Our target is a DUF317 domain-containing protein from Streptomycetaceae, and the stretch we work with may be only one domain of it. Here is the target's sequence: MTWASWTTRGVYSGHGGVLTEEVGPLSGDLTVHTTWADDTAQITVQYTDAADWFTMSGSPVPCSSEEESRSLHEAVVNAVRRGSAATVPAACLEPDRPAGESAAE

Where on it does the binder sit? Mostly along target strands: one running from Thr2 to Arg9, and others supplying His33, Thr35, Ala37 and Thr44. Glu66 and His73 come from helices, and Met1, Asp38 and Trp53 from loops. So the surface offers large aromatic rings, small threonines, a positive arginine and a negative glutamate.

The binder is a minibinder of 92 residues, and it meets this surface chiefly with its first helix and its fourth strand. It begins as: MKKKEITIPFKNKPLRIYYEAEDKSDDDDDYYKFKVSFESDDSSSDFKEIIELEEKIKKEVKKETGLNSKFYDSIMRHNGNKIEMFIWMKAA

The predicted pose of the binder on its target:
């Protein structure tokens, strides 16, 4: 069995935060965790250093490779920074097409 | 870099892990990077268990190094019975 996980701490959400299944919107200093296993990525968030983790809406998503899950995690982190009740981005399979300055090309 | 062995309590069992500082291979000198490796015959892919294990390892490595840095990123991979973890901490 093979799995991988990605964790990014200290992601400050934009206004409106991120939408979660368990408690609705979360905003502030968030930690993002992505687990890839079994061709699926699960994305969870917490207030940084809190005990509870919440499922980001749009999760789980199909994800066919570890490299795809890395790209998805990066896209999620950027979505959290944008805020506006963010959900898991749908178009994260290619690392070269996000909108915005840092994602050009 | 010299590997260090520590034993941590996890789920009422001792877990032996090895960690070592890694050379920075990019231009970002604001981070400390550590590699953690160990064997586990537990193949669970439950994300809550994975998170619990990650958090325990990160806290123990920070304690052992004495660094007053904040965690930044981590990656954990499970392949067979081997686990490798990479931890980035932002330098103070």
């Amino acid at each position: 069995m093979t799995w991988a996980s990605w964790t990014t701490r200290g992601v400050y959400s934009g206004h409106g935060g991120v939408l979660t299944e368990e408690v609705g919107p979360l905003s502030g200093d968030l930690t993002v965790h992505t687990t890839w296993a079994d061709d699926t990525a699960q994305i969870t968030v917490q207030y940084t250093d809190a005990a509870d983790w919440f499922t980001m809406s749009g999760s789980p998503v199909p994800c066919s490779s570890e490299e795809e899950s890395r790209s998805l995690h990066e896209a999620v982190v950027n979505a959290v920074r944008r805020g506006s009740a963010a959900t898991v981005p749908a178009a994260c399979l290619e690392p070269d097409r996000p909108a915005g300055e840092s994602a050009a090309e | 870099m010299k590997k260090k062995e520590i034993t941590i309590p996890f789920k009422n069992k001792p877990l032996r892990i090895y960690y070592e500082a890694e050379d920075k291979s990019d231009d970002d000198d604001d981070y400390y990077k550590f590699k953690v490796s160990f064997e586990s015959d537990d193949s669970s892919s439950d994300f809550k268990e994975i998170i619990e294990l990650e958090e325990k390892i990160k806290k123990e490595v920070k304690k052992e190094t004495g660094l007053n840095s904040k965690f930044y990123d981590s990656i954990m991979r499970h392949n067979g019975n081997k686990i490798e973890m990479f931890i980035w901490m932002k330098a103070a």

Structures and binding outcomes alike are computed from models of the two proteins together; nothing here has been measured. Each mutant is compared with the running best, which at first is this starting design.

I'm planning to introduce histidine in place of the binder's Met76, on the fourth strand. What happens to binding? It is predicted to decrease, and the running best stays as it is. Met76 lies against the target's Trp3 and pairs backbone to backbone with Ser5. His76 only grazes Trp3, and the pairing is gone. Probably the more polar ring is a poorer partner for tryptophan than methionine's flexible, greasy chain.

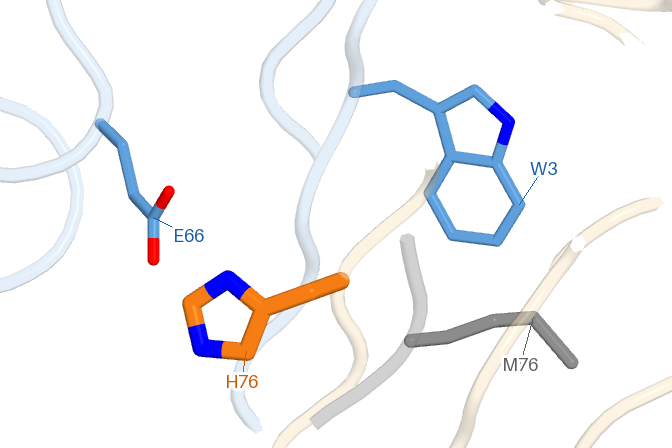
The swap of histidine for the binder's Met76, with the old side chain in gray, the new one in orange, and the target's Trp3 and Glu66 in blue. Each close-up shows one of several predicted models, with close polar atoms joined by dashes; the discussion ignores those that don't recur across predictions.

Do two swaps together, lysine in place of Ile50 on the helix and glutamate in place of Arg77 on the fourth strand, weaken the interaction between binder and target? Yes, the model expects it to weaken, so neither is kept. Lys50 still lies against the target's Trp3, as Ile50 did. At position 77, though, a salt bridge to the target's Glu66 gives way to two negative charges side by side. That repulsion is a likely reason, but the mutant can't separate the two swaps.

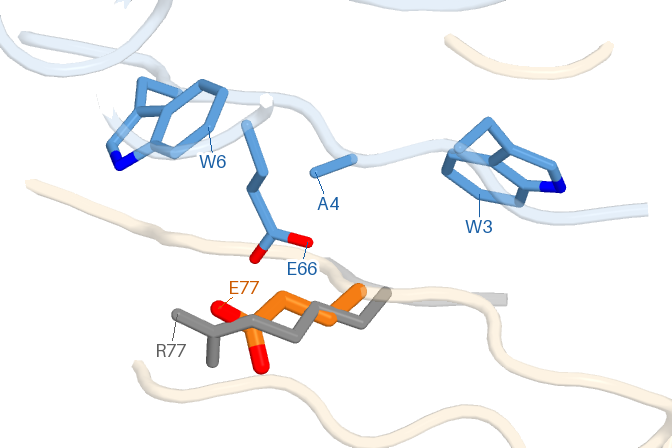
Glutamate in place of the binder's Arg77, near the target's Trp3, Ala4, Trp6 and Glu66.

Does arginine in place of the binder's His78, near the end of the fourth strand, cost us anything in binding to the target? No, binding is predicted to improve, and this mutant becomes the running best. His78 hydrogen-bonds to Trp3 and to the backbone of Met1. Arg78 gives up those side-chain bonds but lies across both residues, and the backbone pairing with Trp3 survives. The longer side chain perhaps covers more of the surface.

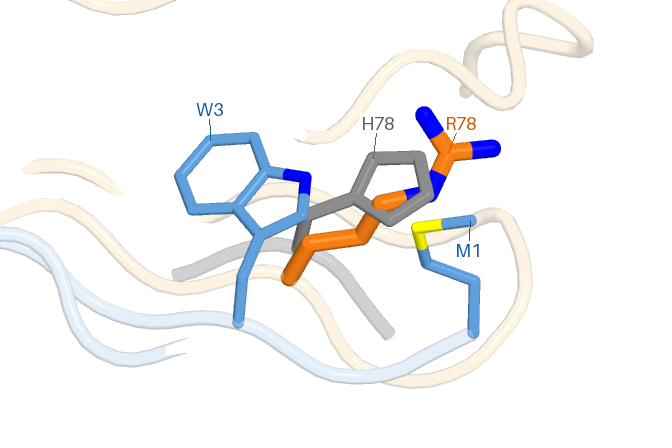
Arginine in place of the binder's His78, beside the target's Met1 and Trp3.

Now let's try phenylalanine in place of that new Arg78. What happens to binding? It is predicted to stay about where it was, so arginine remains. Phe78 keeps the contacts with the target's Met1 and Trp3 and the backbone pairing too. The likely lesson is that bulk matters here more than charge.

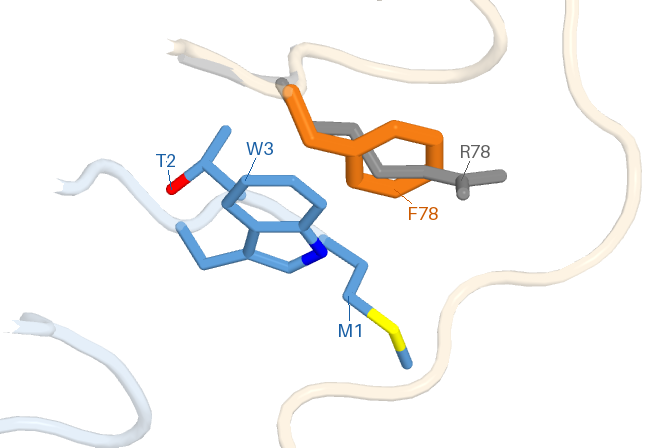
Phenylalanine in place of the binder's Arg78, with the target's Met1, Thr2 and Trp3.

Does phenylalanine in place of the binder's Ile50, on the helix, weaken the interaction? Yes, by a large margin in the prediction, and the swap is dropped. Yet Phe50 still rests on the target's Trp3, just as Ile50 does, and the only listed loss is a contact between the binder's Phe47 and the target's Gln42. The contacts don't explain so large a drop; the ring may simply be too big for the space.

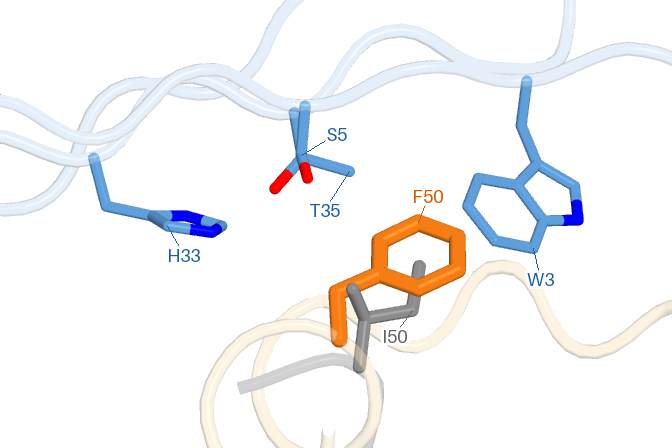
Phenylalanine in place of the binder's Ile50, with the target's Trp3, Ser5, His33 and Thr35.

What do we pay for valine in place of Gly80, in a loop, together with arginine in place of Ile83 on the fifth strand? A great deal: binding is predicted to fall far below the running best, which stands. Gly80 pairs through its backbone with the target's Met1, and Val80 has no steady contact. Ile83 lightly touches Trp3, and Arg83 touches nothing steadily. Losing that edge of the interface probably hurts, but we can't say which swap does the damage.

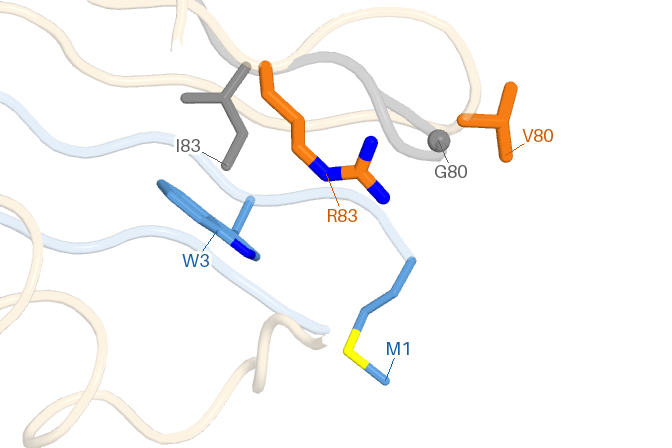
Valine in place of the binder's Gly80 and arginine in place of its Ile83, near the target's Met1 and Trp3.

Suppose I introduce methionine in place of Ile50 and leucine in place of Asp73, on the fourth strand. What happens to binding? Predicted binding stays about level, and the running best is unchanged. Met50 keeps Trp3 and adds the target's Thr35. Asp73 had lain against Thr8 and hydrogen-bonded to the backbone of Arg9; Leu73 makes only light contact with Thr7 and Thr8. Gain and loss may offset each other.

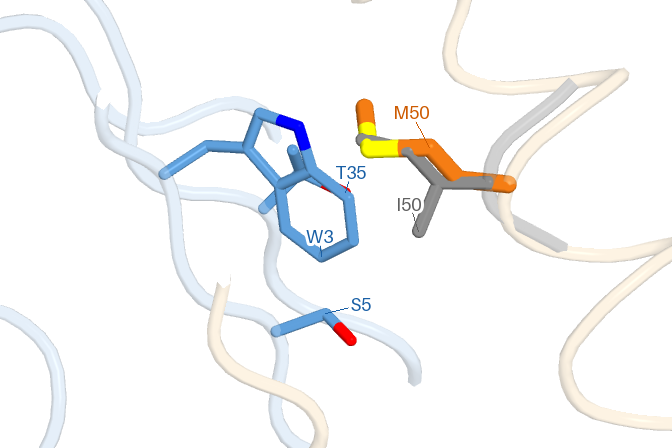
Methionine in place of the binder's Ile50, with the target's Trp3, Ser5 and Thr35.

Does arginine in place of Lys35, on the third strand, with phenylalanine in place of Tyr72, on the fourth, weaken the interaction? No, it is predicted to be essentially unaffected, and the running best stays. Residue 35 has no steady contact with the target either way. Tyr72 pairs with Arg9 through its backbone; in the mutant that bond is missing, but the binder's Ser74 gains a hydrogen bond to Thr7, which may compensate.

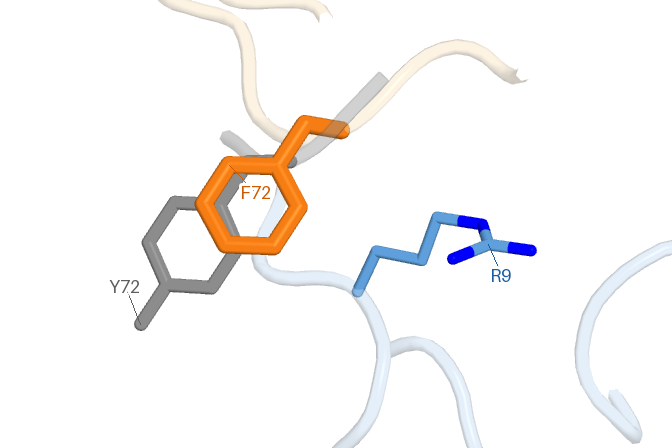
Phenylalanine in place of the binder's Tyr72, beside the target's Arg9.

Does phenylalanine in place of the binder's Asp73 cost us any binding? No, the model predicts a gain, and we carry this mutant forward. Asp73's contact with Thr8 and its bond to Arg9's backbone give way to a ring lying across the target's Trp6, Thr7 and Thr8. The broader nonpolar contact likely outweighs the lost bond. Note one blemish: the binder's Lys70 now sits close to Arg9, positive beside positive.

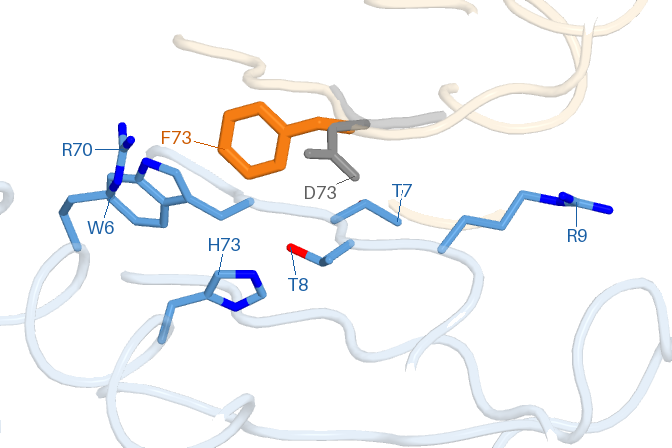
Phenylalanine in place of the binder's Asp73, among the target's Trp6, Thr7, Thr8, Arg9, Arg70 and His73.

Next, isoleucine in place of the binder's Phe86, on the fifth strand. What happens to binding? It is predicted to stay put, and the running best with it. Neither side chain has a steady contact with the target, so there is little at the interface for this swap to change.

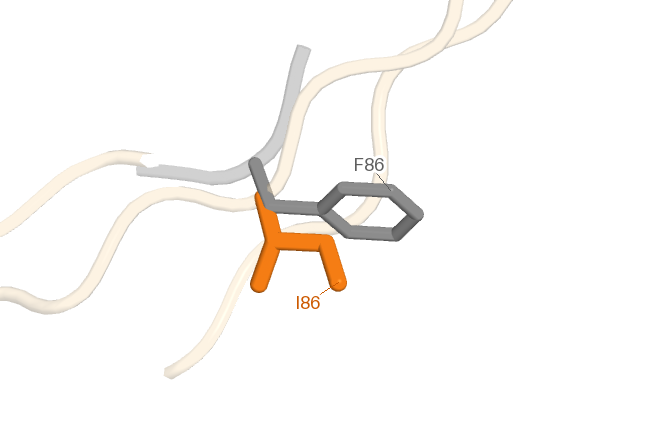
Isoleucine in place of the binder's Phe86, with no target residue close enough to be drawn.

Does arginine in place of Lys58, on the helix, along with asparagine in place of Arg77, weaken the interaction? Yes, it is expected to weaken, and both swaps are set aside. Lys58 only brushed the target's Thr7, and Arg58 has no steady contact. Asn77 rests on Ala4 but, being uncharged, cannot keep the salt bridge to Glu66. The binder's Glu54 also loses its hydrogen bonds to Ser5, Thr7 and His33. The lost salt bridge is a plausible cause, not an isolated one.

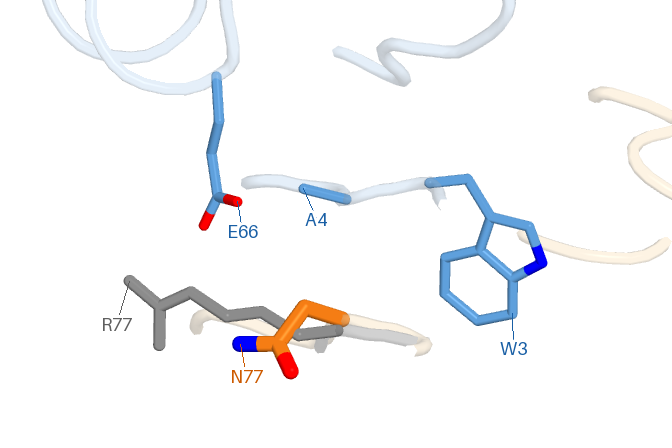
Asparagine in place of the binder's Arg77, with the target's Trp3, Ala4 and Glu66.

Does it cost us anything to put leucine in place of Phe47, on the helix, and glutamine in place of Arg78? Yes, some binding is predicted to be lost, so the running best holds. Leu47 keeps Thr35 and Gln42 but lets go of the target's Thr44. Gln78 gains a hydrogen bond to Trp3 yet no longer covers Met1. Both new side chains are smaller, which may be the trouble, though their shares remain unknown.

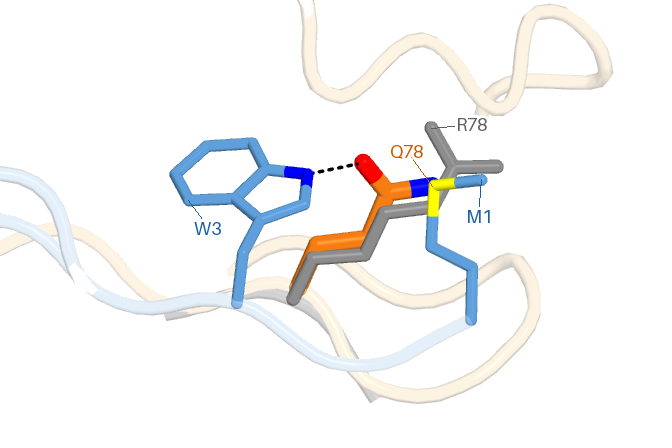
Glutamine in place of the binder's Arg78, beside the target's Met1 and Trp3.

Now valine in place of the binder's Glu54, on the helix. What happens to binding? Perhaps surprisingly, it is predicted to hold about level, and glutamate stays. Glu54 hydrogen-bonds to the target's Ser5, Thr7 and His33, while Val54 merely brushes the first two. Perhaps those bonds repay little more than the cost of stripping water from a charged group.

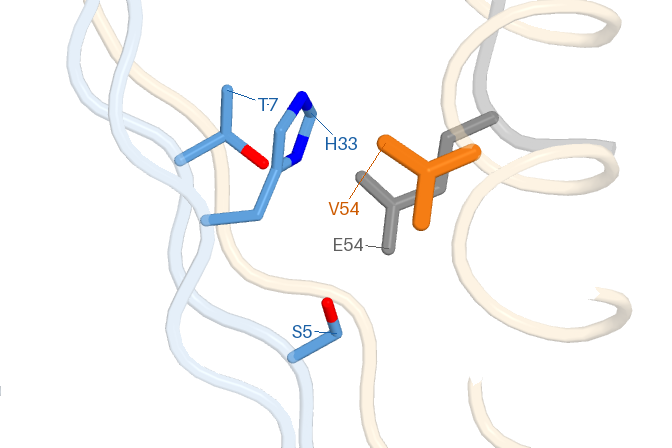
Valine in place of the binder's Glu54, near the target's Ser5, Thr7 and His33.

Does serine in place of the binder's Ile50 weaken the interaction? Yes, predicted binding drops, and isoleucine remains. Ile50 lies firmly against Trp3; Ser50 only skims Trp3, Ser5, His33 and Thr35. A small polar side chain probably offers too little nonpolar surface here.

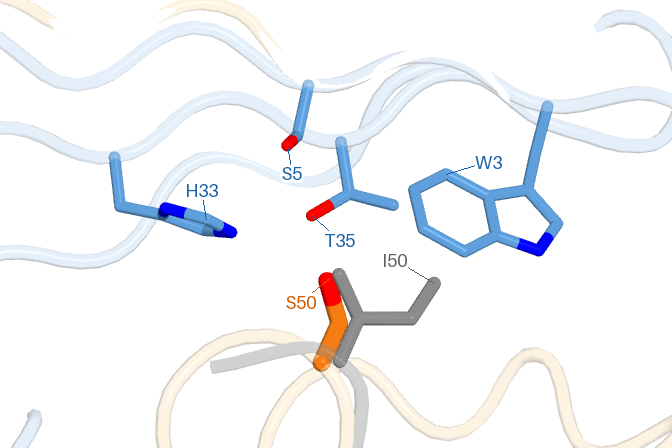
Serine in place of the binder's Ile50, with the target's Trp3, Ser5, His33 and Thr35.

Does tyrosine in place of the binder's Ile51, one step along the helix, come free of cost? No, binding is predicted to decline, and the swap is not kept. Ile51 touches the target's His33 and Trp53. Tyr51 keeps His33, loses Trp53 and gains a hydrogen bond to Gln46, while the binder's Phe47 moves onto Trp53. On contacts alone this looks nearly balanced, so the reason stays open.

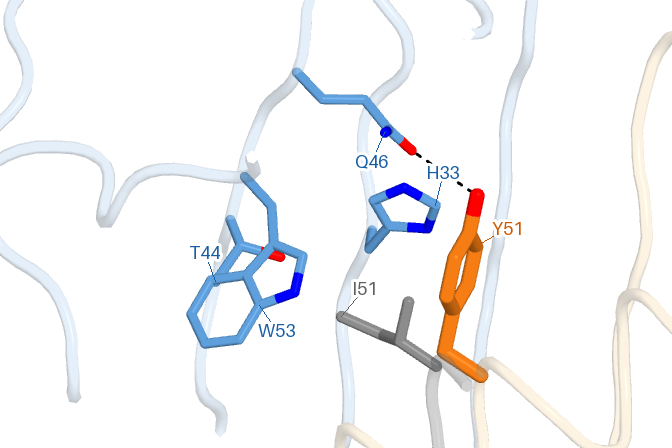
Tyrosine in place of the binder's Ile51, with the target's His33, Thr44, Gln46 and Trp53.

Finally, I introduce glutamate in place of Lys70, in a loop, and phenylalanine in place of Ile75, on the fourth strand. What happens to binding? It is predicted to increase, and this mutant becomes the running best. Lys70 sat against Arg9 with like charge; Glu70 forms a salt bridge with it. Phe75 keeps Trp6 and reaches Glu66 as well. Opposite charge and a larger ring both seem helpful, but they arrived together, so neither can claim the credit.

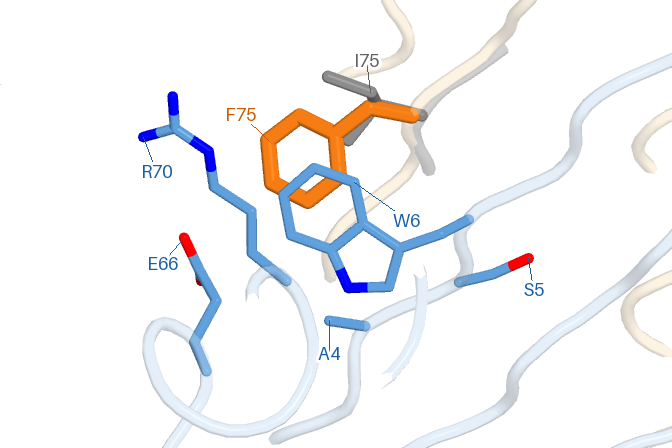
Phenylalanine in place of the binder's Ile75, with the target's Ala4, Ser5, Trp6, Glu66 and Arg70.

That last mutant is the best design overall, predicted to bind far better than the one we started from. It carries Glu70, Phe73, Phe75 and Arg78: MKKKEITIPFKNKPLRIYYEAEDKSDDDDDYYKFKVSFESDDSSSDFKEIIELEEKIKKEVKKETGLNSEFYFSFMRRNGNKIEMFIWMKAA

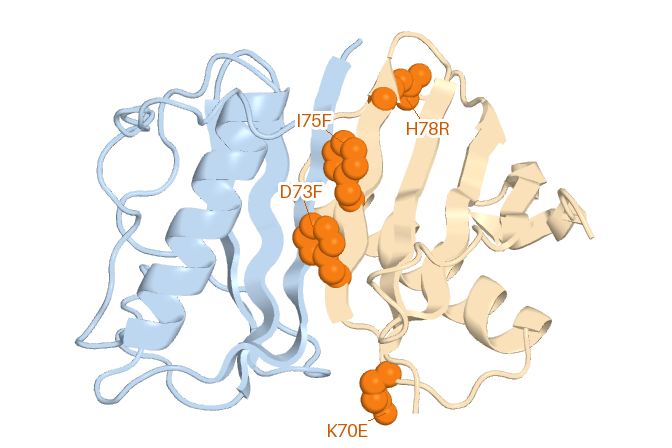
The whole final complex, with the target in pale blue, the binder in pale orange, and the side chains that differ from the start as orange spheres.

So what do the predictions say this target wants? Along the binder's fourth strand, they favor broad side chains over the target's tryptophans and threonines: phenylalanine at 73, methionine at 76, and at 78 either arginine or phenylalanine, long enough to cover Met1 and Trp3. Phenylalanine at 75 and glutamate at 70, facing Arg9, look good as a pair. Arginine at 77 suits Glu66; both replacements did worse, though each came with another swap.

On the helix, position 50 wants a mid-sized nonpolar side chain. Isoleucine serves, methionine seems tolerated, serine is too slight, and phenylalanine fares very badly. Keep isoleucine at 51 and, more tentatively, phenylalanine at 47. Position 54 accepts glutamate or valine.

What should we avoid? Negative charge near Glu66, positive charge near Arg9, and disturbing Gly80 and Ile83 together. And don't expect much from positions that never touch the target, such as 86.